Antibody substitutions against a bacterial YcaO domain-containing protein

A helical tyrosine was the only aromatic residue at the binding site on this bacterial YcaO domain-containing protein. Around it lay leucines, arginines, a short strand and loops. Every structure and outcome here came from computational prediction, and none was measured.

Target sequence: MPIEVASKRRKVQRPGAVVVDVTSRGPDPWVRFSPFYPHGDIPVPLSPGVTSASVEGLWQALKVFEGADVDRSKLAVTSMKGLKRTVRRFGPVRGHRAGLAGERLLGYLSARREIYLPAYRWVLENRLQAEVAQLRELTRSEDVVLLDYTTNGDVQDLSTPLSHAALIAEHLRRPSEN

Starting antibody Fv: VH: EVQLVQSGAEVKKPGASVKVSCKASGYLSGKNEAYWVRQAPGQGLEWIGEIVAASDLLNFNEKFKSRATLTVDTSTSTAYLELSSLRSEDTAVYYCARGSLFDYWGQGTLVTVSS VL: DIQMTQSPSSLSASVGDRVTITCKASQNIRNVLAWFQQKPGKAPKGLIRSASTLQSGVPSRFSGSGSGTDFTLTISSLQPEDFATYYCQQLYSTYLTFGQGTKVEIK

Co-folded model of the target and the binder:
């Protein structure tokens, strides 16, 4: 059965579908799919030997603003709160560092490809095996709809935030590794 | 079908400002990003700057940073480039582009700076 | 800044010729490189993205290759409509840069 992604901001009317909320406000165990979830020991891409509690933590840590460079303290945040850094405080975003010690600033597309995607895929493969298996089994007999705030599964479409639910759906379409 | 439409040609004196608009239509509507490029007569392409609203990204070629302002009006799907303190070497065709790989280009806006 | 150097700056070719244009980056840009075609008086048009991926509607005689620092645009059999200026552009870093261009002329 194909797995679908839908916006949590709109009413989902799909009779017979199993609706799975994978946002940070979703129930256990599905909340563990949130990029904010503090799985721990997530390798920071392009930063050998460095780990983060969450994907959002490493994303925020590497973000560079006009008024602030990297913020390593975000790597250690284990709450799903207090991770976001804001343009109101620090001015516009300039990009993401290619590693915590790196000089190069990545553009948004390159940051998705070099930082966000490797980190989130690592979490799917190394922290969420049981939950992924549960979703695979469910899709064998049910129509499954994953809820996210964005439905953007196109890495090259920078006009909206990338949907982690779309990344889950893509991951589930690949054959199971044994 | 035309997807990015820029404002018309401008003639300016040195020291003035110019504001070029770039309106998106079709499925480019709601794409809240813009990249700006210029081309002086007989010259190559020169990147001016970028604005990507979804990530709050705003960057400029250092050459233009003190004189350029980039904005996007999401309600009208229109991006703007304002360039101040114009000089004769700012005479160029100014292009807007959208898409993370510059997939869509406006028709260009000729800005002529002469006394 | 990442400098992009194209070679040659111009060339003359006949219809049916195989044309090769190179682009060299001053730093590793992975495959985050695009090729554009520009005809006189027109906006640039995308040909290749991600070094080797053909844009929709672009003829299959165009191809791109390379990664890291060395990239190539190839036109396997030049057609009359291919006489234009070609640009490479890196999109890896926040400070985007174009090559200086390669003019392909009929002769």
């Amino acid at each position: 059965m194909p797995i679908e992604v839908a916006s949590k901001r709109r009413k989902v009317q799909r009779p017979g579908a199993v609706v799975v909320d994978v946002t940070s406000r979703g129930p256990d165990p599905w909340v563990r799919f949130s990029p904010f979830y503090p799985h721990g020991d997530i390798p920071v891409p392009l930063s050998p030997g460095v780990t983060s509690a969450s994907v959002e933590g490493l994303w925020q840590a590497l973000k560079v603003f006009e008024g602030a460079d990297v913020d390593r303290s975000k790597l250690a945040v284990t709450s799903m709160k207090g991770l976001k850094r804001t343009v109101r405080r620090f001015g516009p975003v300039r990009g993401h560092r290619a590693g915590l010690a790196g000089e190069r600033l990545l553009g948004y597309l390159s940051a998705r490809r070099e930082i966000y995607l490797p980190a989130y895929r690592w979490v799917l493969e190394n922290r969420l095996q049981a939950e992924v298996a549960q979703l695979r089994e469910l899709t064998r007999s049910e129509d499954v709809v994953l809820l996210d705030y964005t439905t953007n599964g196109d890495v090259q479409d920078l006009s909206t935030p990338l949907s982690h639910a779309a990344l889950i759906a893509e991951h589930l379409r690949r054959p199971s590794e044994n | 079908e035309v997807q990015l439409v820029q404002s018309g040609a401008e003639v300016k004196k040195p020291g003035a400002s110019v504001k070029v608009s770039c309106k998106a239509s079709g499925y480019l509507s709601g794409k809240n990003e813009a990249y700006w490029v210029r081309q002086a007569p007989g010259q190559g392409l020169e990147w001016i700057g970028e604005i990507v609203a979804a990530s709050d990204l705003l960057n400029f070629n250092e050459k233009f940073k003190s004189r350029a302002t980039l904005t996007v009006d999401t309600s009208t799907s229109t991006a703007y480039l304002e360039l101040s303190s114009l000089r004769s070497e700012d005479t160029a065709v100014y292009y807007c582009a959208r898409g993370s790989l510059f997939d869509y280009w406006g028709q260009g806006t000729l800005v002529t700076v002469s006394s | 800044d990442i400098q992009m150097t194209q070679s040659p700056s111009s060339l003359s070719a006949s219809v049916g010729d195989r044309v090769t244009i190179t682009c060299k980056a001053s730093q590793n840009i992975r495959n985050v490189l695009a090729w554009f075609q520009q005809k006189p008086g027109k906006a640039p048009k995308g040909l290749i993205r991600s070094a080797s991926t053909l844009q929709s509607g672009v003829p299959s005689r165009f191809s791109g290759s390379g990664s890291g620092t060395d990239f190539t645009l190839t036109i396997s059999s030049l057609q009359p409509e291919d006489f234009a200026t070609y640009y490479c552009q890196q999109l890896y870093s926040t400070y985007l840069t174009f090559g200086q261009g390669t003019k392909v002329e009929i002769k």

Numbering runs sequentially along each chain, without an antibody numbering scheme. Antibody residues are marked heavy-chain or light-chain, and all others belong to the target. Each variant was built on and compared with the reference, the best design up to that point.

1. With heavy-chain Leu101 to Asn, in CDR-H3, the predicted interface was worse than that of the starting design. Leucine had rested against Leu109, whereas asparagine hydrogen-bonded to Gln156. The polar bond apparently did not repay the lost hydrophobic contact.

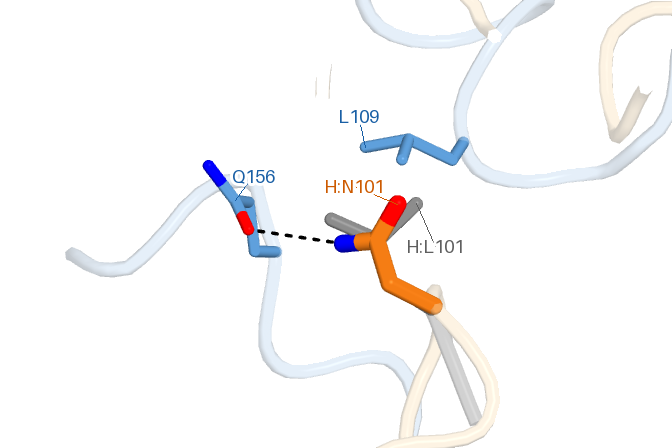
Heavy-chain Leu101 to Asn near Leu109 and Gln156, with the old side chain gray, the new one orange and target residues blue. Dashes in these pictures mark polar contacts in a single prediction; some don't hold up in repeat predictions, and the text doesn't count them.

2. When heavy-chain Asn59 to Phe was introduced in CDR-H2, predicted binding became far looser. Asparagine had lain against Arg94 and hydrogen-bonded to its backbone, a bond that a phenyl ring cannot make. That loss may have mattered, but the variant had no reliable placement to inspect.

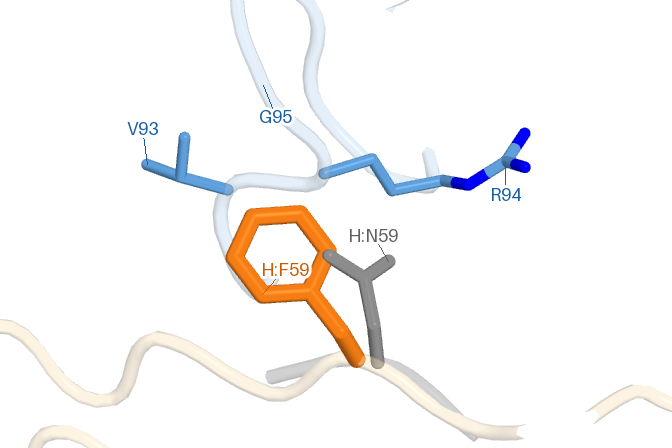
Heavy-chain Asn59 to Phe, overlaid on the reference pose, beside Val93, Arg94 and Gly95.

3. Computed against the reference, heavy-chain Leu58 to Phe was strongly negative for binding. This CDR-H2 leucine had touched Pro92 and formed a backbone-to-backbone hydrogen bond with Val93. The variant's position on the target was uncertain, leaving the cause unresolved.

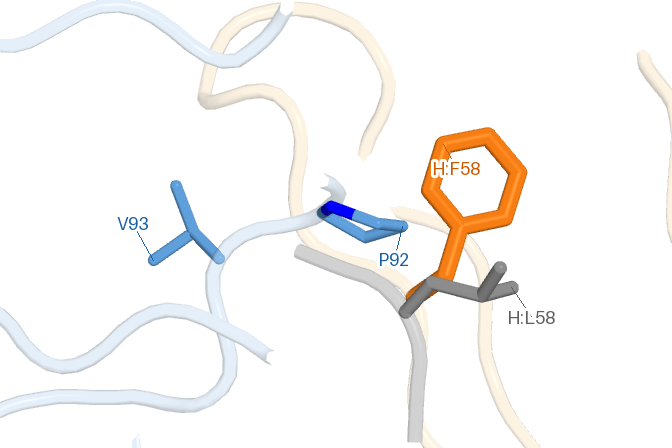
Heavy-chain Leu58 to Phe beside Pro92 and Val93.

4. The predicted outcome of heavy-chain Ala54 to Gly, in CDR-H2, was a large loss of binding. Alanine had sat against Ser159 and Thr160, and no dependable arrangement emerged with glycine. Removing the methyl group may have both cost contact and made the antibody loop too flexible.

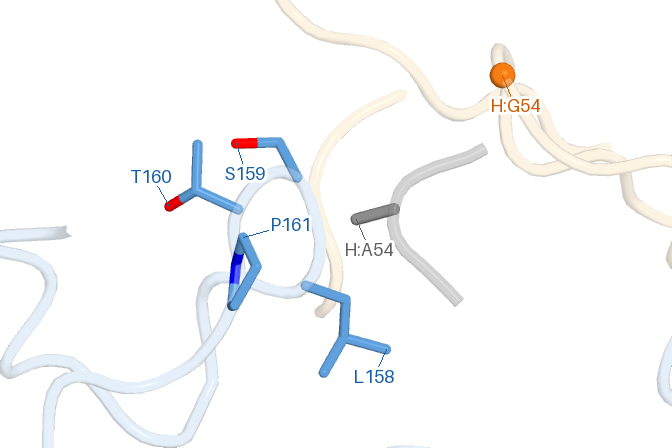
Heavy-chain Ala54 to Gly, overlaid on the reference pose, near Leu158, Ser159, Thr160 and Pro161.

5. Applied to the reference, light-chain Thr94 to Ala in CDR-L3 favored predicted binding and was carried forward. Alanine kept the backbone hydrogen bond and packing with Leu105 but gave up Leu106. Elsewhere, heavy-chain Leu57 gained contact with Val93 and Arg94, while light-chain Arg30 approached the like-charged Arg104. The smaller side chain perhaps let the antibody settle differently.

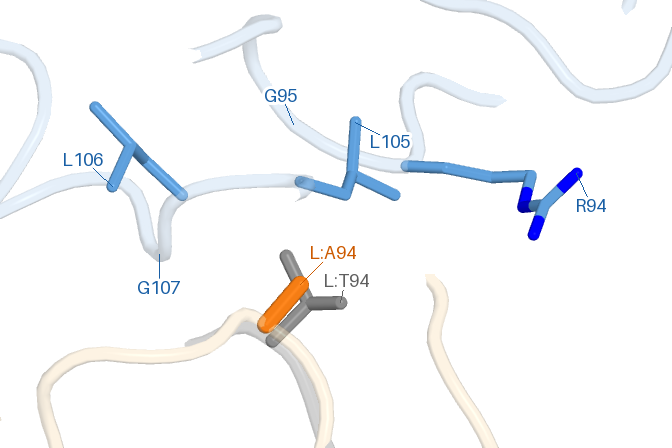
Light-chain Thr94 to Ala among Arg94, Gly95, Leu105, Leu106 and Gly107.

6. With light-chain Arg49 to Leu, the modelled interface was far worse than the reference's. This framework arginine had hydrogen-bonded to Gln156, which a leucine side chain cannot do. The variant could not be placed with confidence, so the bond's importance remained an inference.

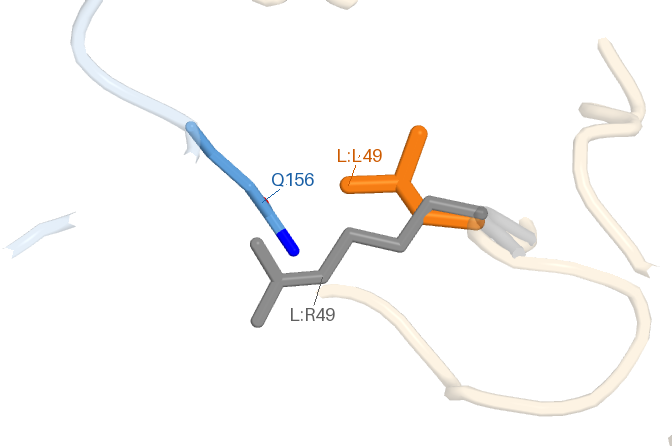
Light-chain Arg49 to Leu, overlaid on the reference pose, beside Gln156.

7. Introducing heavy-chain Leu101 to Tyr gave tighter predicted binding and a new reference. Leucine had by now only grazed Leu109 and Gln156, whereas tyrosine packed against Leu109 and hydrogen-bonded to Arg113. Heavy-chain Val52 also gained contact with Tyr108, though light-chain Tyr92 lost a hydrogen bond to Glu114. A ring with a polar tip plausibly suited this mixed surface.

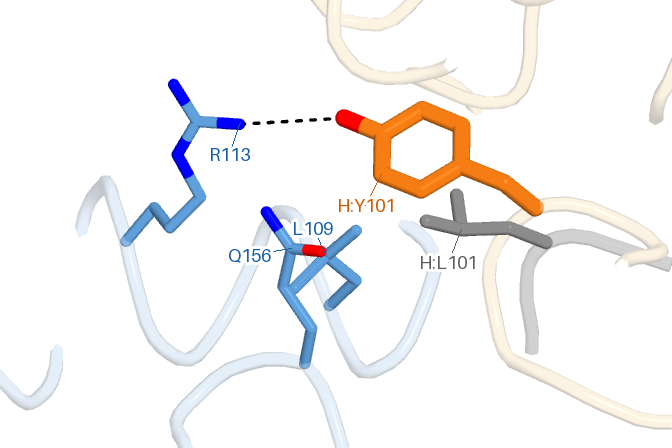
Heavy-chain Leu101 to Tyr near Leu109, Arg113 and Gln156.

8. Computed together, heavy-chain Ala54 to Leu and light-chain Ala94 to Trp were strongly negative for binding. The leucine only brushed Ser159, Thr160 and Pro161, and the tryptophan touched Leu105 without the backbone hydrogen bond. Heavy-chain Val52 also lost Tyr108 and Leu158. Added bulk may have pushed the partners apart, though neither substitution could be blamed alone.

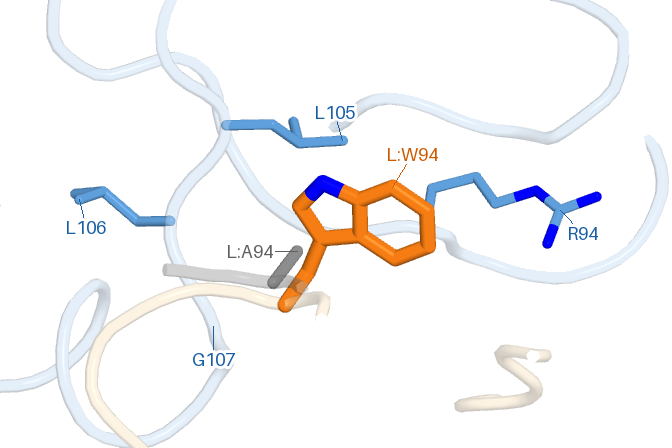
Light-chain Ala94 to Trp near Arg94, Leu105, Leu106 and Gly107.

9. The expected outcome of heavy-chain Ser55 to Gly with heavy-chain Ser100 to Ala was a large loss of binding. The first serine, in CDR-H2, had touched Tyr108. The second, in CDR-H3, had contacted Leu158 and hydrogen-bonded to the Gln156 backbone. Both hydroxyls were removed and no trustworthy complex emerged, so their roles could not be separated.

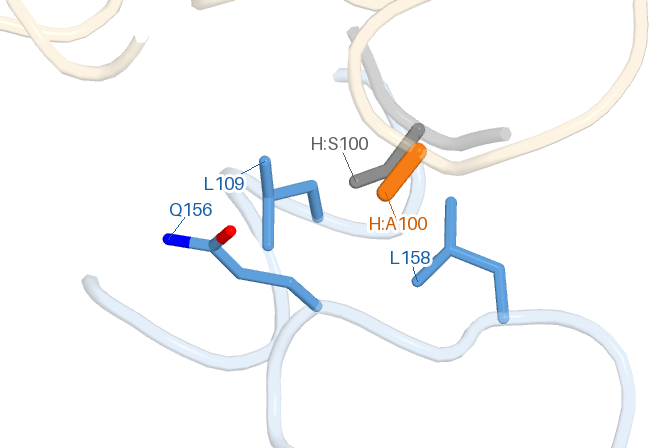
Heavy-chain Ser100 to Ala, overlaid on the reference pose, near Leu109, Gln156 and Leu158.

10. Applied to the reference, heavy-chain Tyr101 to Arg strongly disfavored predicted binding. Arginine left Leu109 and Arg113 for a salt bridge with Glu103, and hydrogen bonds to Arg104, Gln156 and Ser159 vanished elsewhere. A positive charge near Arg113 may have driven the antibody into a poorer position.

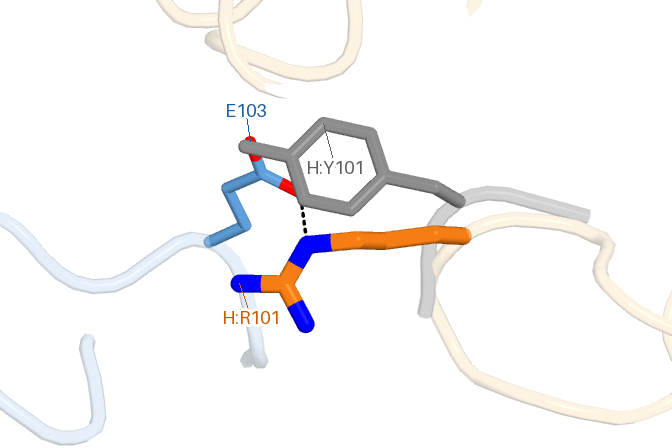
Heavy-chain Tyr101 to Arg beside Glu103, with the reference antibody overlaid on the variant's pose.

11. With heavy-chain Asp56 to Gly and light-chain Val32 to Tyr, the predicted interface was better, and both were carried forward. In CDR-H2, glycine lost contact with Val87 but kept the backbone bond to Val93. In CDR-L1, valine had hardly reached the target's helix, whereas tyrosine lay against Ser110, Arg113 and Glu114 and hydrogen-bonded to Glu114. That extra reach plausibly outweighed a few contacts lost elsewhere, but neither substitution was tested alone.

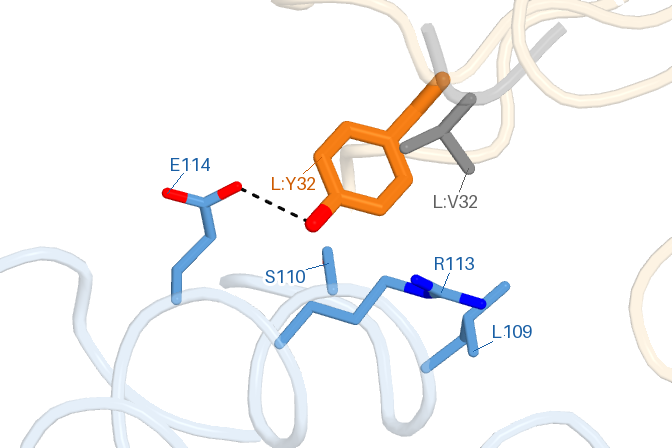
Light-chain Val32 to Tyr near Leu109, Ser110, Arg113 and Glu114.

12. When heavy-chain Leu58 to Met and light-chain Tyr95 to Ala were introduced, predicted binding held about steady, and the reference stayed. Methionine, flexible and hydrophobic, preserved the contacts with Pro92 and Val93. The CDR-L3 alanine lost tyrosine's contact with Leu105, suggesting that this contact was dispensable unless methionine compensated.

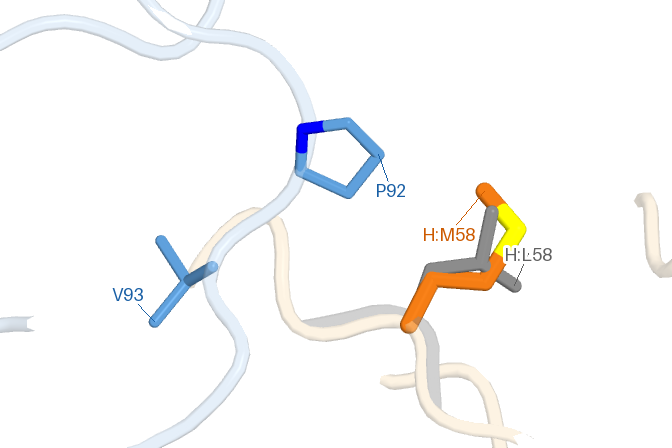
Heavy-chain Leu58 to Met beside Pro92 and Val93.

13. Computed against the reference, heavy-chain Leu58 to Tyr with light-chain Tyr32 to Val was negative for binding. The new tyrosine kept Pro92 and Val93 and added a backbone hydrogen bond to Arg94, so a ring could fit here, leaving the phenylalanine result unexplained. Valine gave up the helix packing and the Glu114 bond, a plausible but unisolated cause of the decline.

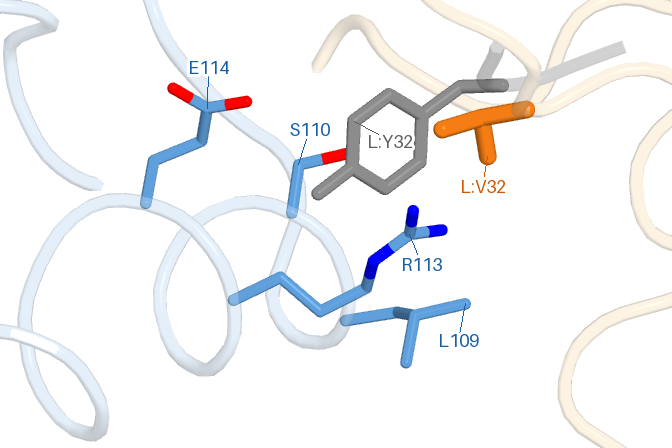
Light-chain Tyr32 to Val near Leu109, Ser110, Arg113 and Glu114.

14. The predicted outcome of light-chain Ser93 to Asp, in CDR-L3, was no real change in binding, and it was not kept. Both residues merely skimmed Leu105, Leu106 and Gly107. Aspartate also neared Arg104 without forming a salt bridge, and light-chain Tyr95 lost contact with Leu105.

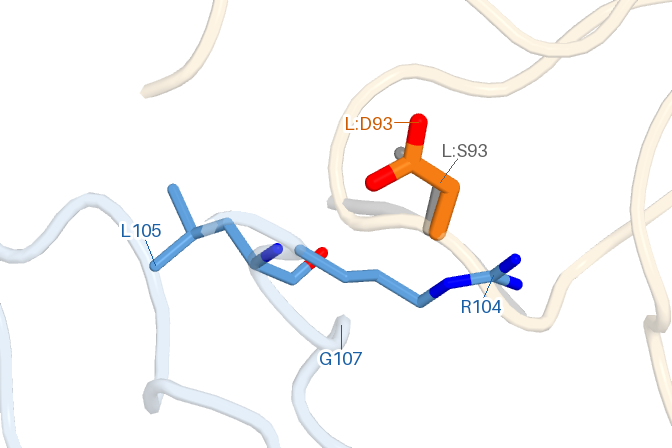
Light-chain Ser93 to Asp near Arg104, Leu105 and Gly107.

15. Applied together, light-chain Ser93 to Asp and light-chain Ala94 to Ser were roughly neutral for predicted binding, leaving the reference unchanged. Aspartate now formed a salt bridge with Arg104, while serine retained the Leu105 contacts and hydrogen-bonded to the Arg94 backbone. Losses may have offset these gains, since light-chain Gln27 no longer bonded to Arg104 and light-chain Tyr95 again left Leu105.

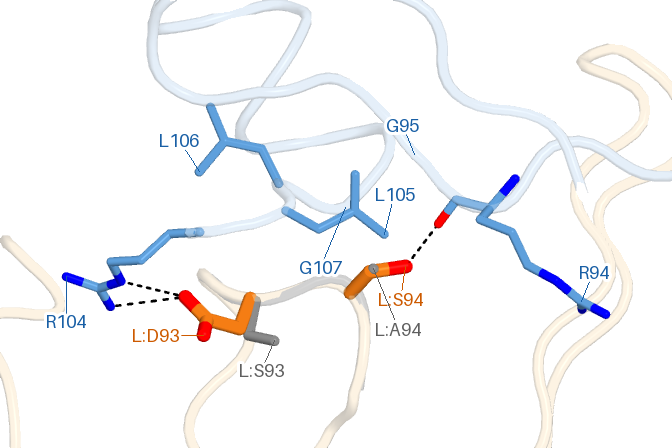
Light-chain Ser93 to Asp and Ala94 to Ser among Arg94, Gly95, Arg104, Leu105, Leu106 and Gly107.

The best design overall was variant 11, carrying heavy-chain Gly56 and Tyr101 with light-chain Tyr32 and Ala94. Its interface was confidently modelled, and its predicted binding was far better than the starting design's.

Final antibody Fv: VH: EVQLVQSGAEVKKPGASVKVSCKASGYLSGKNEAYWVRQAPGQGLEWIGEIVAASGLLNFNEKFKSRATLTVDTSTSTAYLELSSLRSEDTAVYYCARGSYFDYWGQGTLVTVSS VL: DIQMTQSPSSLSASVGDRVTITCKASQNIRNYLAWFQQKPGKAPKGLIRSASTLQSGVPSRFSGSGSGTDFTLTISSLQPEDFATYYCQQLYSAYLTFGQGTKVEIK

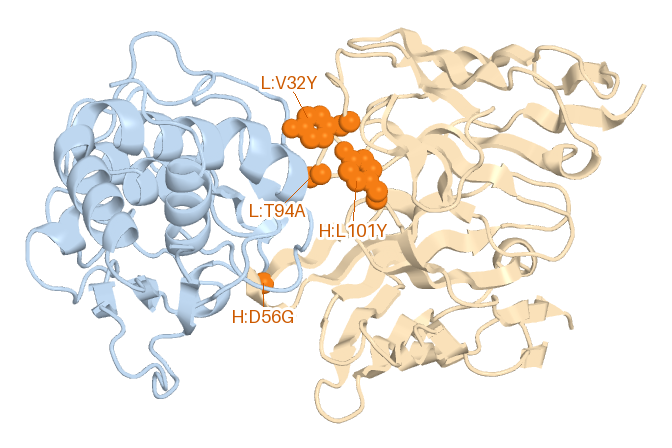
The final complex, with the target pale blue, the antibody pale orange and side chains differing from the start as orange spheres.

Against this target, the predictions favored backbone pairing in two places: heavy-chain Gly56 and Leu58 with Val93, and light-chain Tyr92 and Ala94 with Gly107 and Leu105. Along the helix, they favored tyrosines at heavy-chain 101 and, on evidence from paired substitutions, light-chain 32. The former still covered Leu109 in the final model, although its Arg113 bond was absent.

They also favored keeping heavy-chain Asn59 and light-chain Arg49 as hydrogen-bonding partners, the two heavy-chain serines at 55 and 100, alanine at heavy-chain 54, a small residue at light-chain 94, and leucine or methionine at heavy-chain 58. They disfavored asparagine or arginine at heavy-chain 101, phenylalanine at heavy-chain 58 or 59, glycine at heavy-chain 54, and bulk added at heavy-chain 54 and light-chain 94 together. New salt bridges brought no predicted gain when existing contacts were lost with them.